Nanobody mutants against a four helix bundle protein

The target is a four helix bundle protein from Bacteroidota.

Target sequence: MRDYQKLDVWKKSHLMVLYVYKFILPDFPAHEKYDLQSQVKRAAYSVPLNIVEGAGRRTEKDFAHFLDNALGSVQEMEYACFLAKDLEYLEESKYLEIYKMVGEVKAMLIGLIKHLRP

Starting nanobody, numbered sequentially rather than by an antibody scheme: EVQLVESGGGLVQPGRSLTLSCAASGFTANDYLMTWYRQAPGKQRELVAFIRRDLSYSADSVKGRFTISRDNAKNSIYLQMNSLRPEDTALYYCAADRQEDYGGLNGLVYWGQGTQVTVSS

Here is the predicted structure of the unmutated complex.
Amino acid sequence: MRDYQKLDVWKKSHLMVLYVYKFILPDFPAHEKYDLQSQVKRAAYSVPLNIVEGAGRRTEKDFAHFLDNALGSVQEMEYACFLAKDLEYLEESKYLEIYKMVGEVKAMLIGLIKHLRP
Amino acid sequence: EVQLVESGGGLVQPGRSLTLSCAASGFTANDYLMTWYRQAPGKQRELVAFIRRDLSYSADSVKGRFTISRDNAKNSIYLQMNSLRPEDTALYYCAADRQEDYGGLNGLVYWGQGTQVTVSS
């Protein structure tokens, strides 16, 4: 069993969630509160939650499965942020910032999954 | 009684360094999301860096040059600014936020008054 707090991918995903909550979610209009904003919010926090659950699992196979779920969530969030930018809810500079954070987390998840599934 | 006081700004030449300080009183800074922002004349206020507990983030525009840090004994946060450029000229603000309610950049709980950084030849 792993201490999730020592995982770099957890640290980066946690920082990503803090950025989303502080700087992305407030830009959504009120009519999206229960729609696109809610989807972005759920996708964001699901990333570190899946990493945490996987870190508590007994086997590397189970850990990799939860990392697959985290990867799915980060990809969902990536699209939802792109859509928010295309709908003009997000300024280009904020979109580019979250895009880079998402890319880093995604790359770390892919690398870790490959390590666990030779 | 809640106060954030920024200091350390000034006029510097390009390529030089400055350290900004933000002293907090009336609350424990480690319990908050502590953020450095900056605002240049005619521009929107932008994120520079934030820190919560032992995790920190620097915005892409300053990544590798600016580092946020914290001293819990002094209840203060710092911004180490290296390799300064003229485009870093701005009024720099410290802010403290708890995610107790849903807010944006302007939903932060406490603001400092700002310290001016001017990078010029």

Every structure and binding outcome here is computed, and none is measured.

1. The starting nanobody is the first parent. Its CDR2 residue Leu55 rests against target Trp10, Lys11, His14 and Leu15, while Ala59 and Gln99 graze target Glu97 and Lys22, respectively. Does changing Leu55 to Trp, Ala59 to Tyr and Gln99 to Trp improve or worsen binding? Prediction: It worsens binding greatly. No reliable complex is modelled. Three larger aromatic side chains may crowd the interface, though their effects cannot be separated.

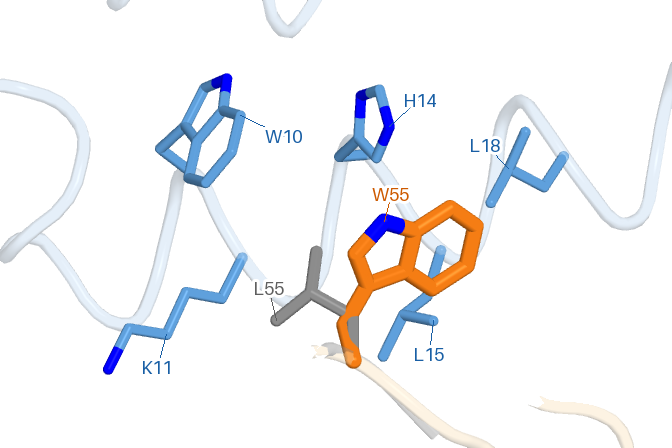
Leu55 to Trp is overlaid near target Trp10, Lys11, His14 and Leu15, with the old side chain gray, the new one orange and target residues blue. Each close-up shows one of several predicted models, with close polar atoms joined by dashes; a bond that most other predictions lack is treated as absent in the text.

2. The parent's Phe50, in CDR2, lies on target Leu15, Leu18, Tyr19 and Phe23, whereas its CDR3 residues Tyr102 and Leu108 make no consistent contact. How would you characterise the effect of Phe50 to Trp, Tyr102 to Leu and Leu108 to Val? Prediction: Strongly unfavourable. The mutant has no dependable placement on the target, perhaps because the larger indole fits this hydrophobic patch poorly.

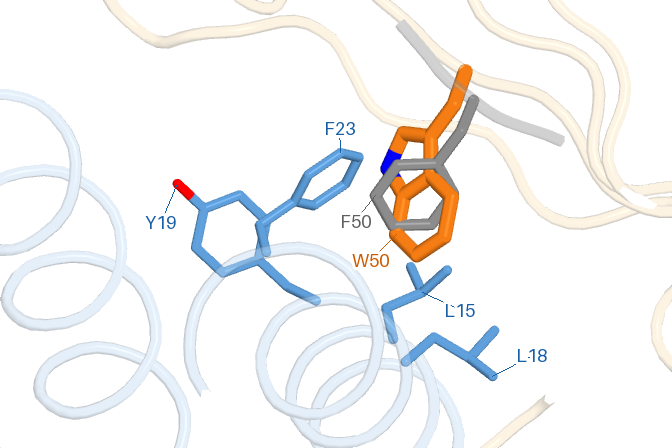
Phe50 to Trp is shown with target Leu15, Leu18, Tyr19 and Phe23.

3. In the parent's CDR3, Tyr102 has no regular partner and Gly104 brushes target Lys22 and Pro26. True or false: Tyr102 to Leu with Gly104 to Asn strengthens binding? Prediction: True, by a large margin, and this mutant becomes the parent. Leu102 just reaches target Tyr21, and Asn104 holds no lasting contact. These sparse contacts do not explain the gain.

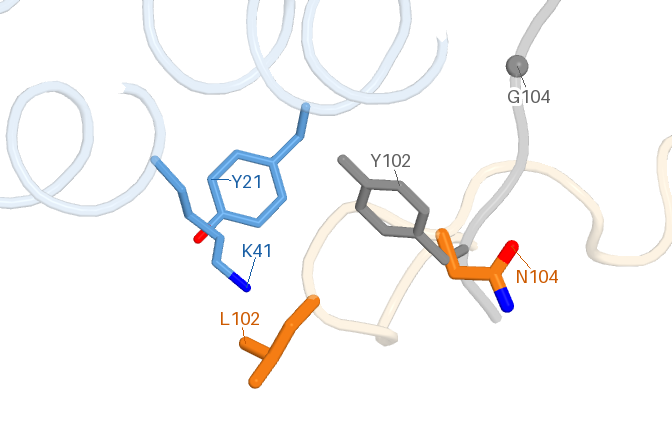
Tyr102 to Leu and Gly104 to Asn are overlaid near target Tyr21 and Lys41.

4. The parent's Tyr57, in CDR2, lies against target Glu97 and Met101 and hydrogen-bonds to the glutamate. Its Ser58 and Leu102 lightly touch target Glu97 and Tyr21, respectively. How does a mutant with Tyr57 to Arg, Ser58 to Lys and Leu102 to Asn compare with the parent in affinity? Prediction: It falls far short. No convincing complex emerges. Positive charges near the glutamate may be a poor substitute for the ring's packing, and losing the leucine could also matter.

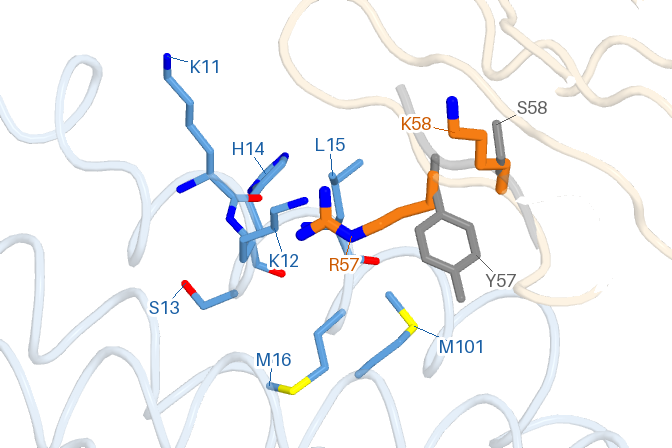
Tyr57 to Arg and Ser58 to Lys are overlaid near target Lys11 through Met16 and Met101.

5. The parent's Leu33, in CDR1, leans on target Lys22, Tyr57 engages target Glu97 and Met101, and Leu105, in CDR3, rests on target Pro26. Does changing Leu33 to Trp, Tyr57 to Pro and Leu105 to Gln help or hurt binding? Prediction: It hurts severely. The binding position becomes uncertain. Three packing residues change at once, and proline may also distort the CDR2 backbone.

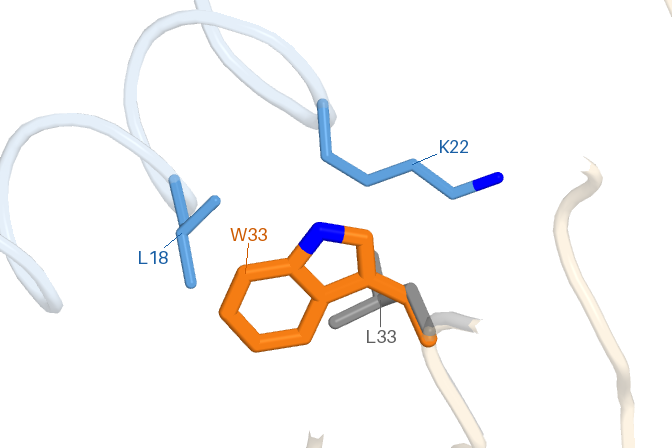
Leu33 to Trp is overlaid beside target Leu18 and Lys22.

6. The parent's Leu55 nestles among target Trp10, Lys11, His14 and Leu15, and Leu105 meets target Pro26. What is the effect of Leu55 to Ile with Leu105 to Asp? Prediction: Binding suffers heavily. The model gives no trustworthy contacts. Isoleucine branches closer to the backbone and may fit less well, while aspartate offers little to a proline ring. Either could be responsible.

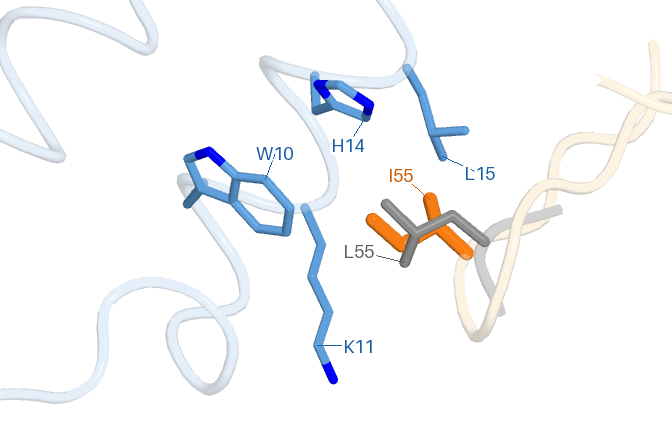
Leu55 to Ile is shown among target Trp10, Lys11, His14 and Leu15.

7. The parent's Leu33 contacts target Lys22, and Gly103, in CDR3, skims target Tyr21 and Pro26. True or false: Leu33 to Tyr with Gly103 to Leu strengthens binding? Prediction: False; binding is much weaker. The nanobody cannot be placed reliably. As in mutant 5, an aromatic ring at position 33 may be too bulky, but neither mutant tests it alone.

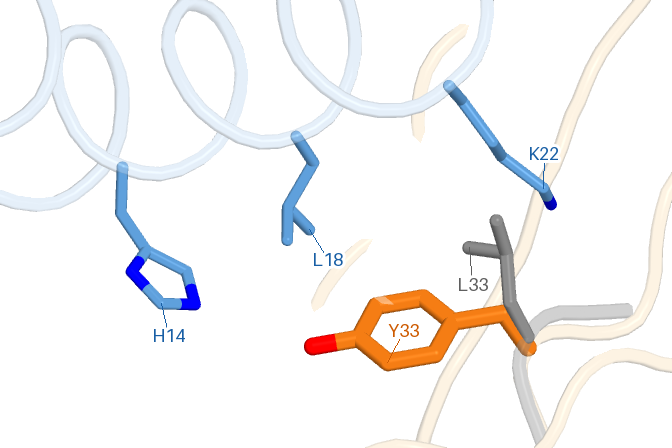
Leu33 to Tyr is shown with target His14, Leu18 and Lys22.

8. The parent's Ser56, in CDR2, grazes target Leu15, and Asp101, in CDR3, has no stable contact. How does the mutant with Ser56 to Ala and Asp101 to Pro compare in affinity? Prediction: It falls short of the parent. Ala56 keeps the light touch, and Pro101 gains no partner. Elsewhere, nanobody Gln99 gains a hydrogen bond to the backbone of target Tyr21, but Leu105 loses its packing against target Pro26, suggesting that proline reshapes the loop.

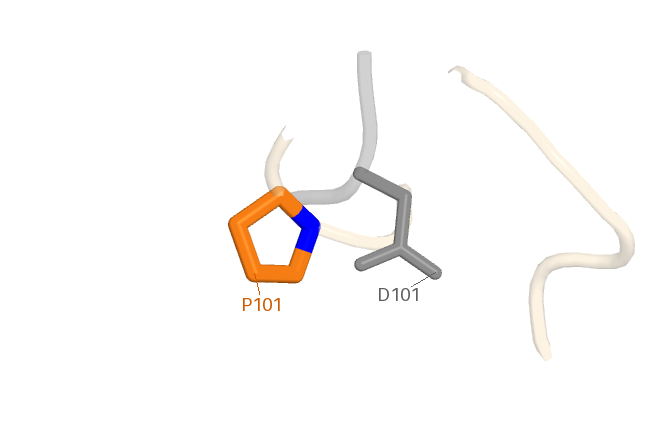
Asp101 to Pro is shown with no target residue near enough to draw.

9. The parent's Arg52, in CDR2, lies against target Leu18, and Gly103 brushes target Tyr21 and Pro26. Does Arg52 to Phe with Gly103 to Trp improve or worsen binding? Prediction: Neither; it looks neutral, and the parent stays. Phe52 keeps the Leu18 contact, and Trp103 settles against Tyr21. Both positions appear to have room for a ring, but the added packing brings no net benefit.

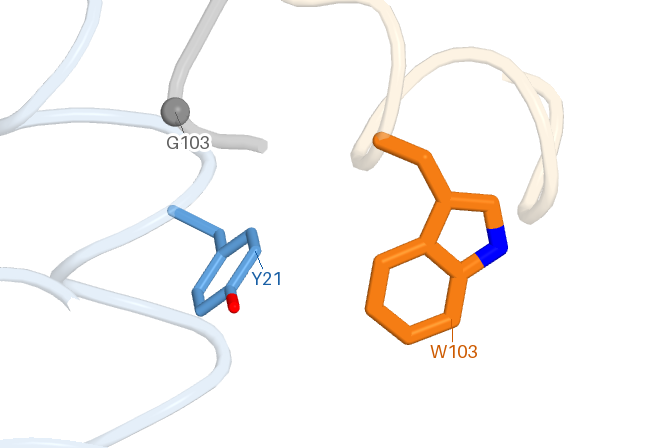
Gly103 to Trp is overlaid beside target Tyr21.

10. The parent's Leu55 sits among target Trp10, Lys11, His14 and Leu15, with Gly103 at the edge of target Tyr21 and Pro26. How would you describe the effect of Leu55 to Phe with Gly103 to Gln? Prediction: Very unfavourable. No clear binding arrangement results. Since position 103 accommodates tryptophan in mutant 9, a poorly fitting ring at 55 is the likelier cause.

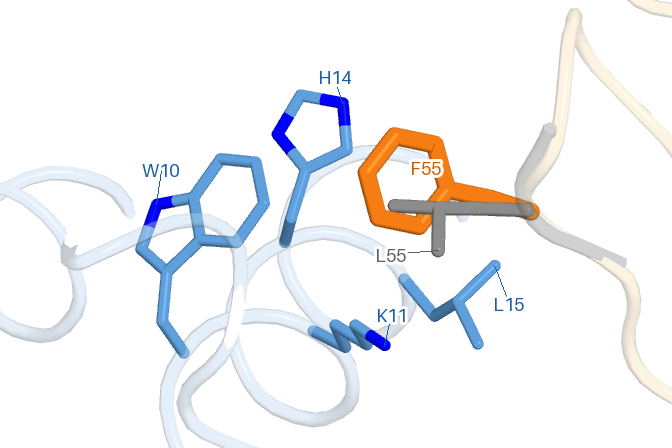
Leu55 to Phe is shown among target Trp10, Lys11, His14 and Leu15.

11. The parent's Asp97, in CDR3, presses against target Lys22 and forms a salt bridge with it. Ser58 grazes target Glu97, and Gly103 grazes target Tyr21 and Pro26. True or false: Ser58 to Thr, Asp97 to Ile and Gly103 to Asp together strengthen binding? Prediction: False; binding weakens sharply. The complex is too uncertain to inspect, but isoleucine would deprive the lysine of a polar partner, a plausible cost.

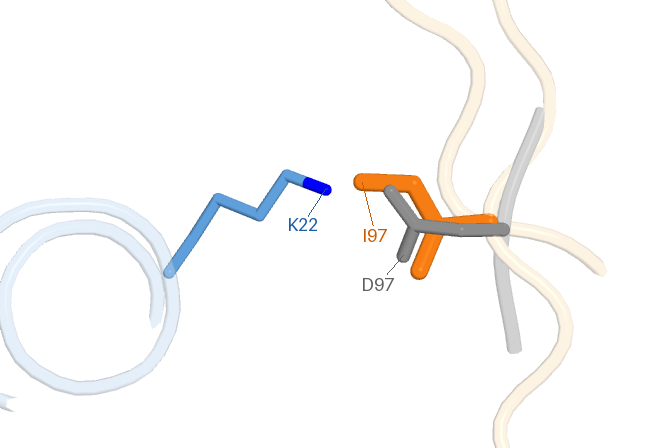
Asp97 to Ile is overlaid beside target Lys22.

12. The parent's Arg52 rests on target Leu18, Asp97 pairs with target Lys22, and Leu102 just meets target Tyr21. How does affinity compare after Arg52 to Phe, Asp97 to Trp and Leu102 to Trp? Prediction: It is far below the parent's. No credible complex forms in the model. Phe52 is tolerated in mutant 9, so suspicion falls on the tryptophans, particularly the one that removes the salt bridge.

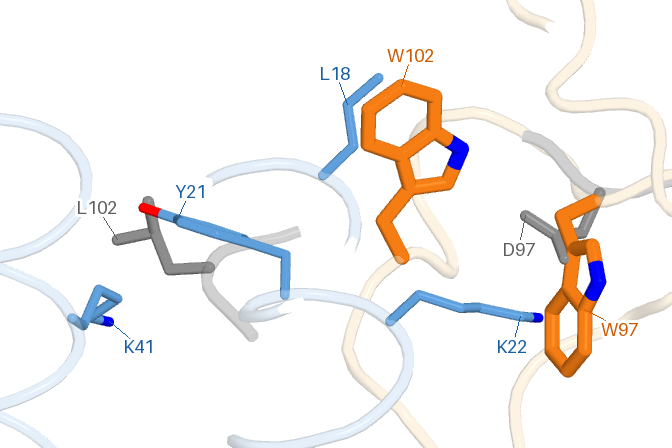
Leu102 to Trp and Asp97 to Trp are overlaid near target Leu18, Tyr21, Lys22 and Lys41.

13. The parent's Phe50 covers target Leu15, Leu18, Tyr19 and Phe23, Arg52 shares Leu18, and Leu102 brushes target Tyr21. Does changing Phe50 to Leu, Arg52 to Ala and Leu102 to Trp improve or worsen binding? Prediction: It makes binding much worse. The mutant finds no well-defined position. Smaller residues at 50 and 52 probably leave the patch poorly covered, though Trp102 may contribute.

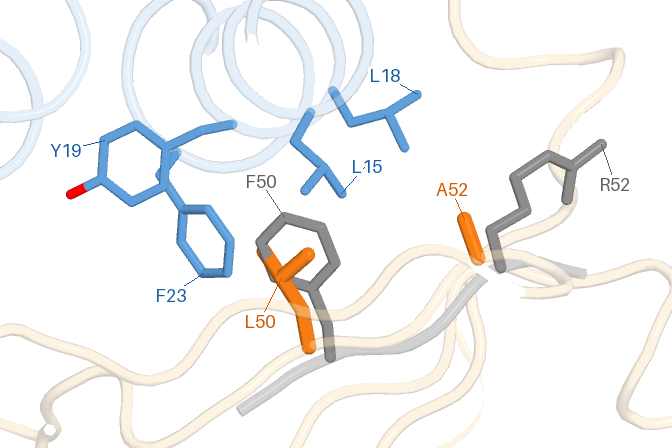
Phe50 to Leu and Arg52 to Ala are shown with target Leu15, Leu18, Tyr19 and Phe23.

14. The parent's Phe50 spans that same patch of target Leu15, Leu18, Tyr19 and Phe23. What is the effect of Phe50 to Ser alone? Prediction: Binding suffers greatly. No reliable interface remains. Here the loss belongs to one position, and the likely reason is that small, polar serine cannot replace the ring's hydrophobic packing.

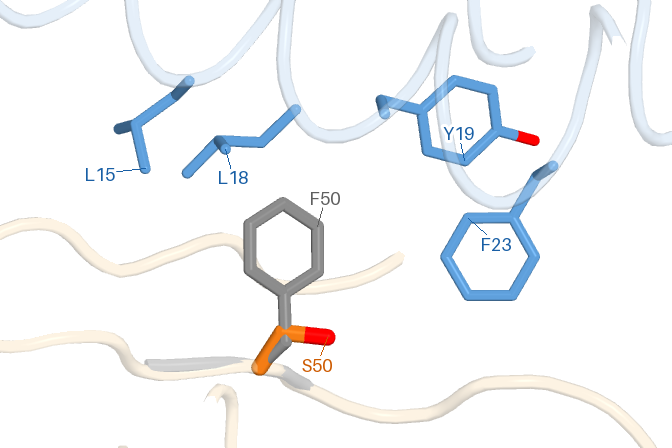
Phe50 to Ser is overlaid near target Leu15, Leu18, Tyr19 and Phe23.

15. The parent's Tyr57 hydrogen-bonds to target Glu97 and lies against it and Met101. Asn104 has no steady partner, and Leu105 rests on target Pro26. True or false: Tyr57 to His, Asn104 to Tyr and Leu105 to Lys together strengthen binding? Prediction: True, and this mutant becomes the parent. His57 retains the hydrogen bond and the Met101 contact, while Tyr104 and Lys105 only skim Pro26. A smaller polar ring seems to serve at 57, but the contacts leave the gain unexplained.

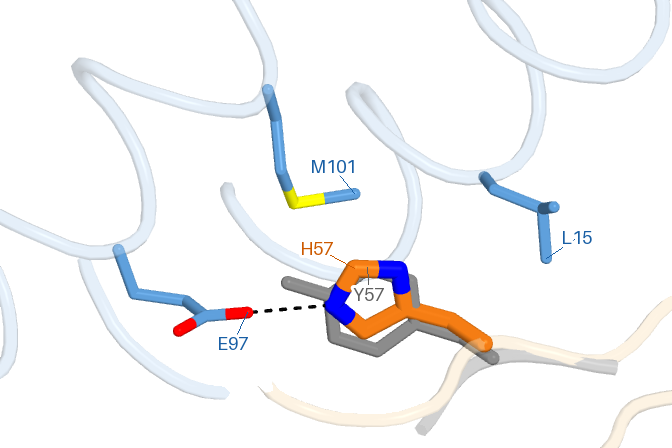
Tyr57 to His is shown with target Leu15, Glu97 and Met101.

16. The parent's Asp97 meets target Lys22 through packing and a salt bridge. How does the Asp97 to Thr mutant compare in affinity? Prediction: It outperforms the parent and replaces it. Thr97 still lies against the lysine and now makes a hydrogen bond to it. A charge is evidently unnecessary here. Threonine may cost less to bury than aspartate while offering an oxygen acceptor that isoleucine and tryptophan lack.

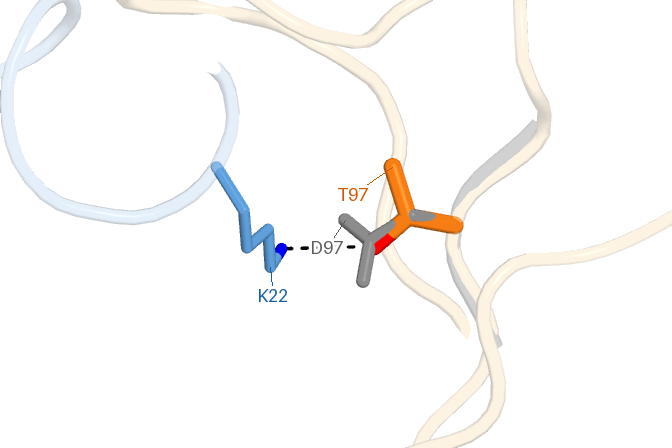
Asp97 to Thr is shown beside target Lys22.

17. In the parent's CDR3, Asp101 has no regular contact, Gly103 now shares a backbone-to-backbone hydrogen bond with target Tyr21, and Val109 grazes target Lys22. Does changing Asp101 to Asn, Gly103 to Glu and Val109 to Asp improve or worsen binding? Prediction: It improves binding, and all three mutations are kept. Glu103 lies along target Tyr21 and Leu25 and forms a salt bridge with target Lys41. Target Lys22 gains a salt bridge from Asp109 and a hydrogen bond from nanobody Asn106, while Asn101 stays unengaged. The new charge pairs probably help, though none is tested separately.

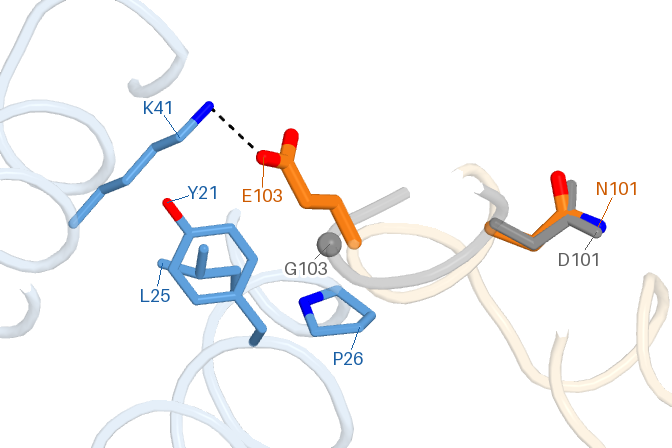
Gly103 to Glu and Asp101 to Asn are shown with target Tyr21, Leu25, Pro26 and Lys41.

18. The parent's Ala59 brushes target Glu97, and Glu103 contacts target Tyr21 and Leu25 while pairing with Lys41. How would you characterise the effect of Ala59 to Thr with Glu103 to Asp? Prediction: Unfavourable, so the parent stays. Thr59 sits more closely against Glu97, but Asp103 scarcely reaches Lys41, losing both the salt bridge and the packing. Aspartate is probably one methylene too short, although an effect of Thr59 cannot be excluded.

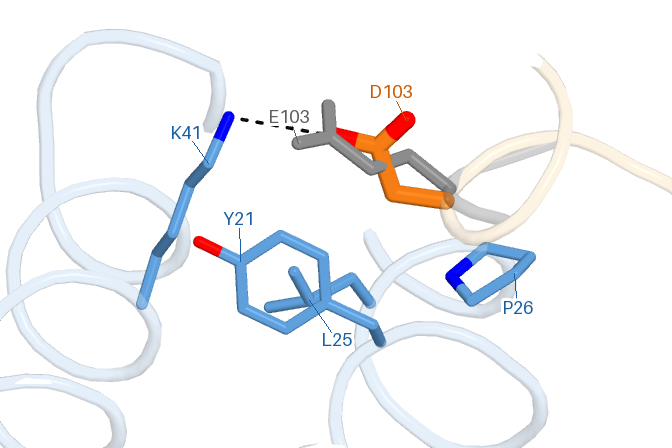
Glu103 to Asp is shown with target Tyr21, Leu25, Pro26 and Lys41.

The best design overall is mutant 17, predicted to bind far better than the start. It accumulates Tyr57 to His, Asp97 to Thr, Asp101 to Asn, Tyr102 to Leu, Gly103 to Glu, Gly104 to Tyr, Leu105 to Lys and Val109 to Asp.

Final sequence: EVQLVESGGGLVQPGRSLTLSCAASGFTANDYLMTWYRQAPGKQRELVAFIRRDLSHSADSVKGRFTISRDNAKNSIYLQMNSLRPEDTALYYCAATRQENLEYKNGLDYWGQGTQVTVSS

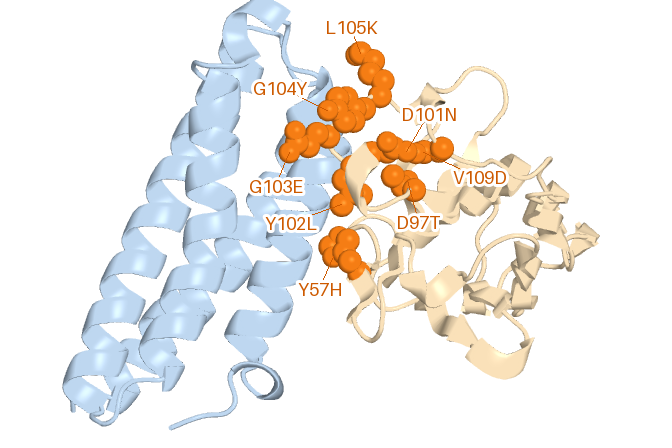
The whole final complex shows the target in pale blue and the nanobody in pale orange, with side chains that differ from the start as orange spheres.

Against this target, the predictions favour closely fitted hydrophobic side chains along the helix bearing Trp10 through Phe23. Nanobody Phe50 and Leu55 cover much of that surface, with Arg52 on target Leu18, framework Tyr37 on target Phe23, and framework Leu47 on target Tyr19 and Phe23. Alongside, they favour a hydrogen-bonding ring at nanobody position 57, facing target Glu97 and Met101. Framework Asp60 and Lys63 form modelled salt bridges with target Lys100 and Glu104, respectively, though no mutant tests them.

In CDR3, the predictions favour polar partners for the target's lysines. Nanobody Thr97, Asn106 and Asp109 surround target Lys22, with Leu33 and Leu102 supplying packing, and Glu103 is long enough to reach target Lys41. They argue most directly against a small polar residue at nanobody position 50. With less certainty, because the mutations come in groups, they also discourage other replacements of Phe50 or Leu55, aromatics at 33, arginine or proline at 57, large hydrophobic residues at 97, proline at 101, tryptophan at 102 and a shortened acid at 103.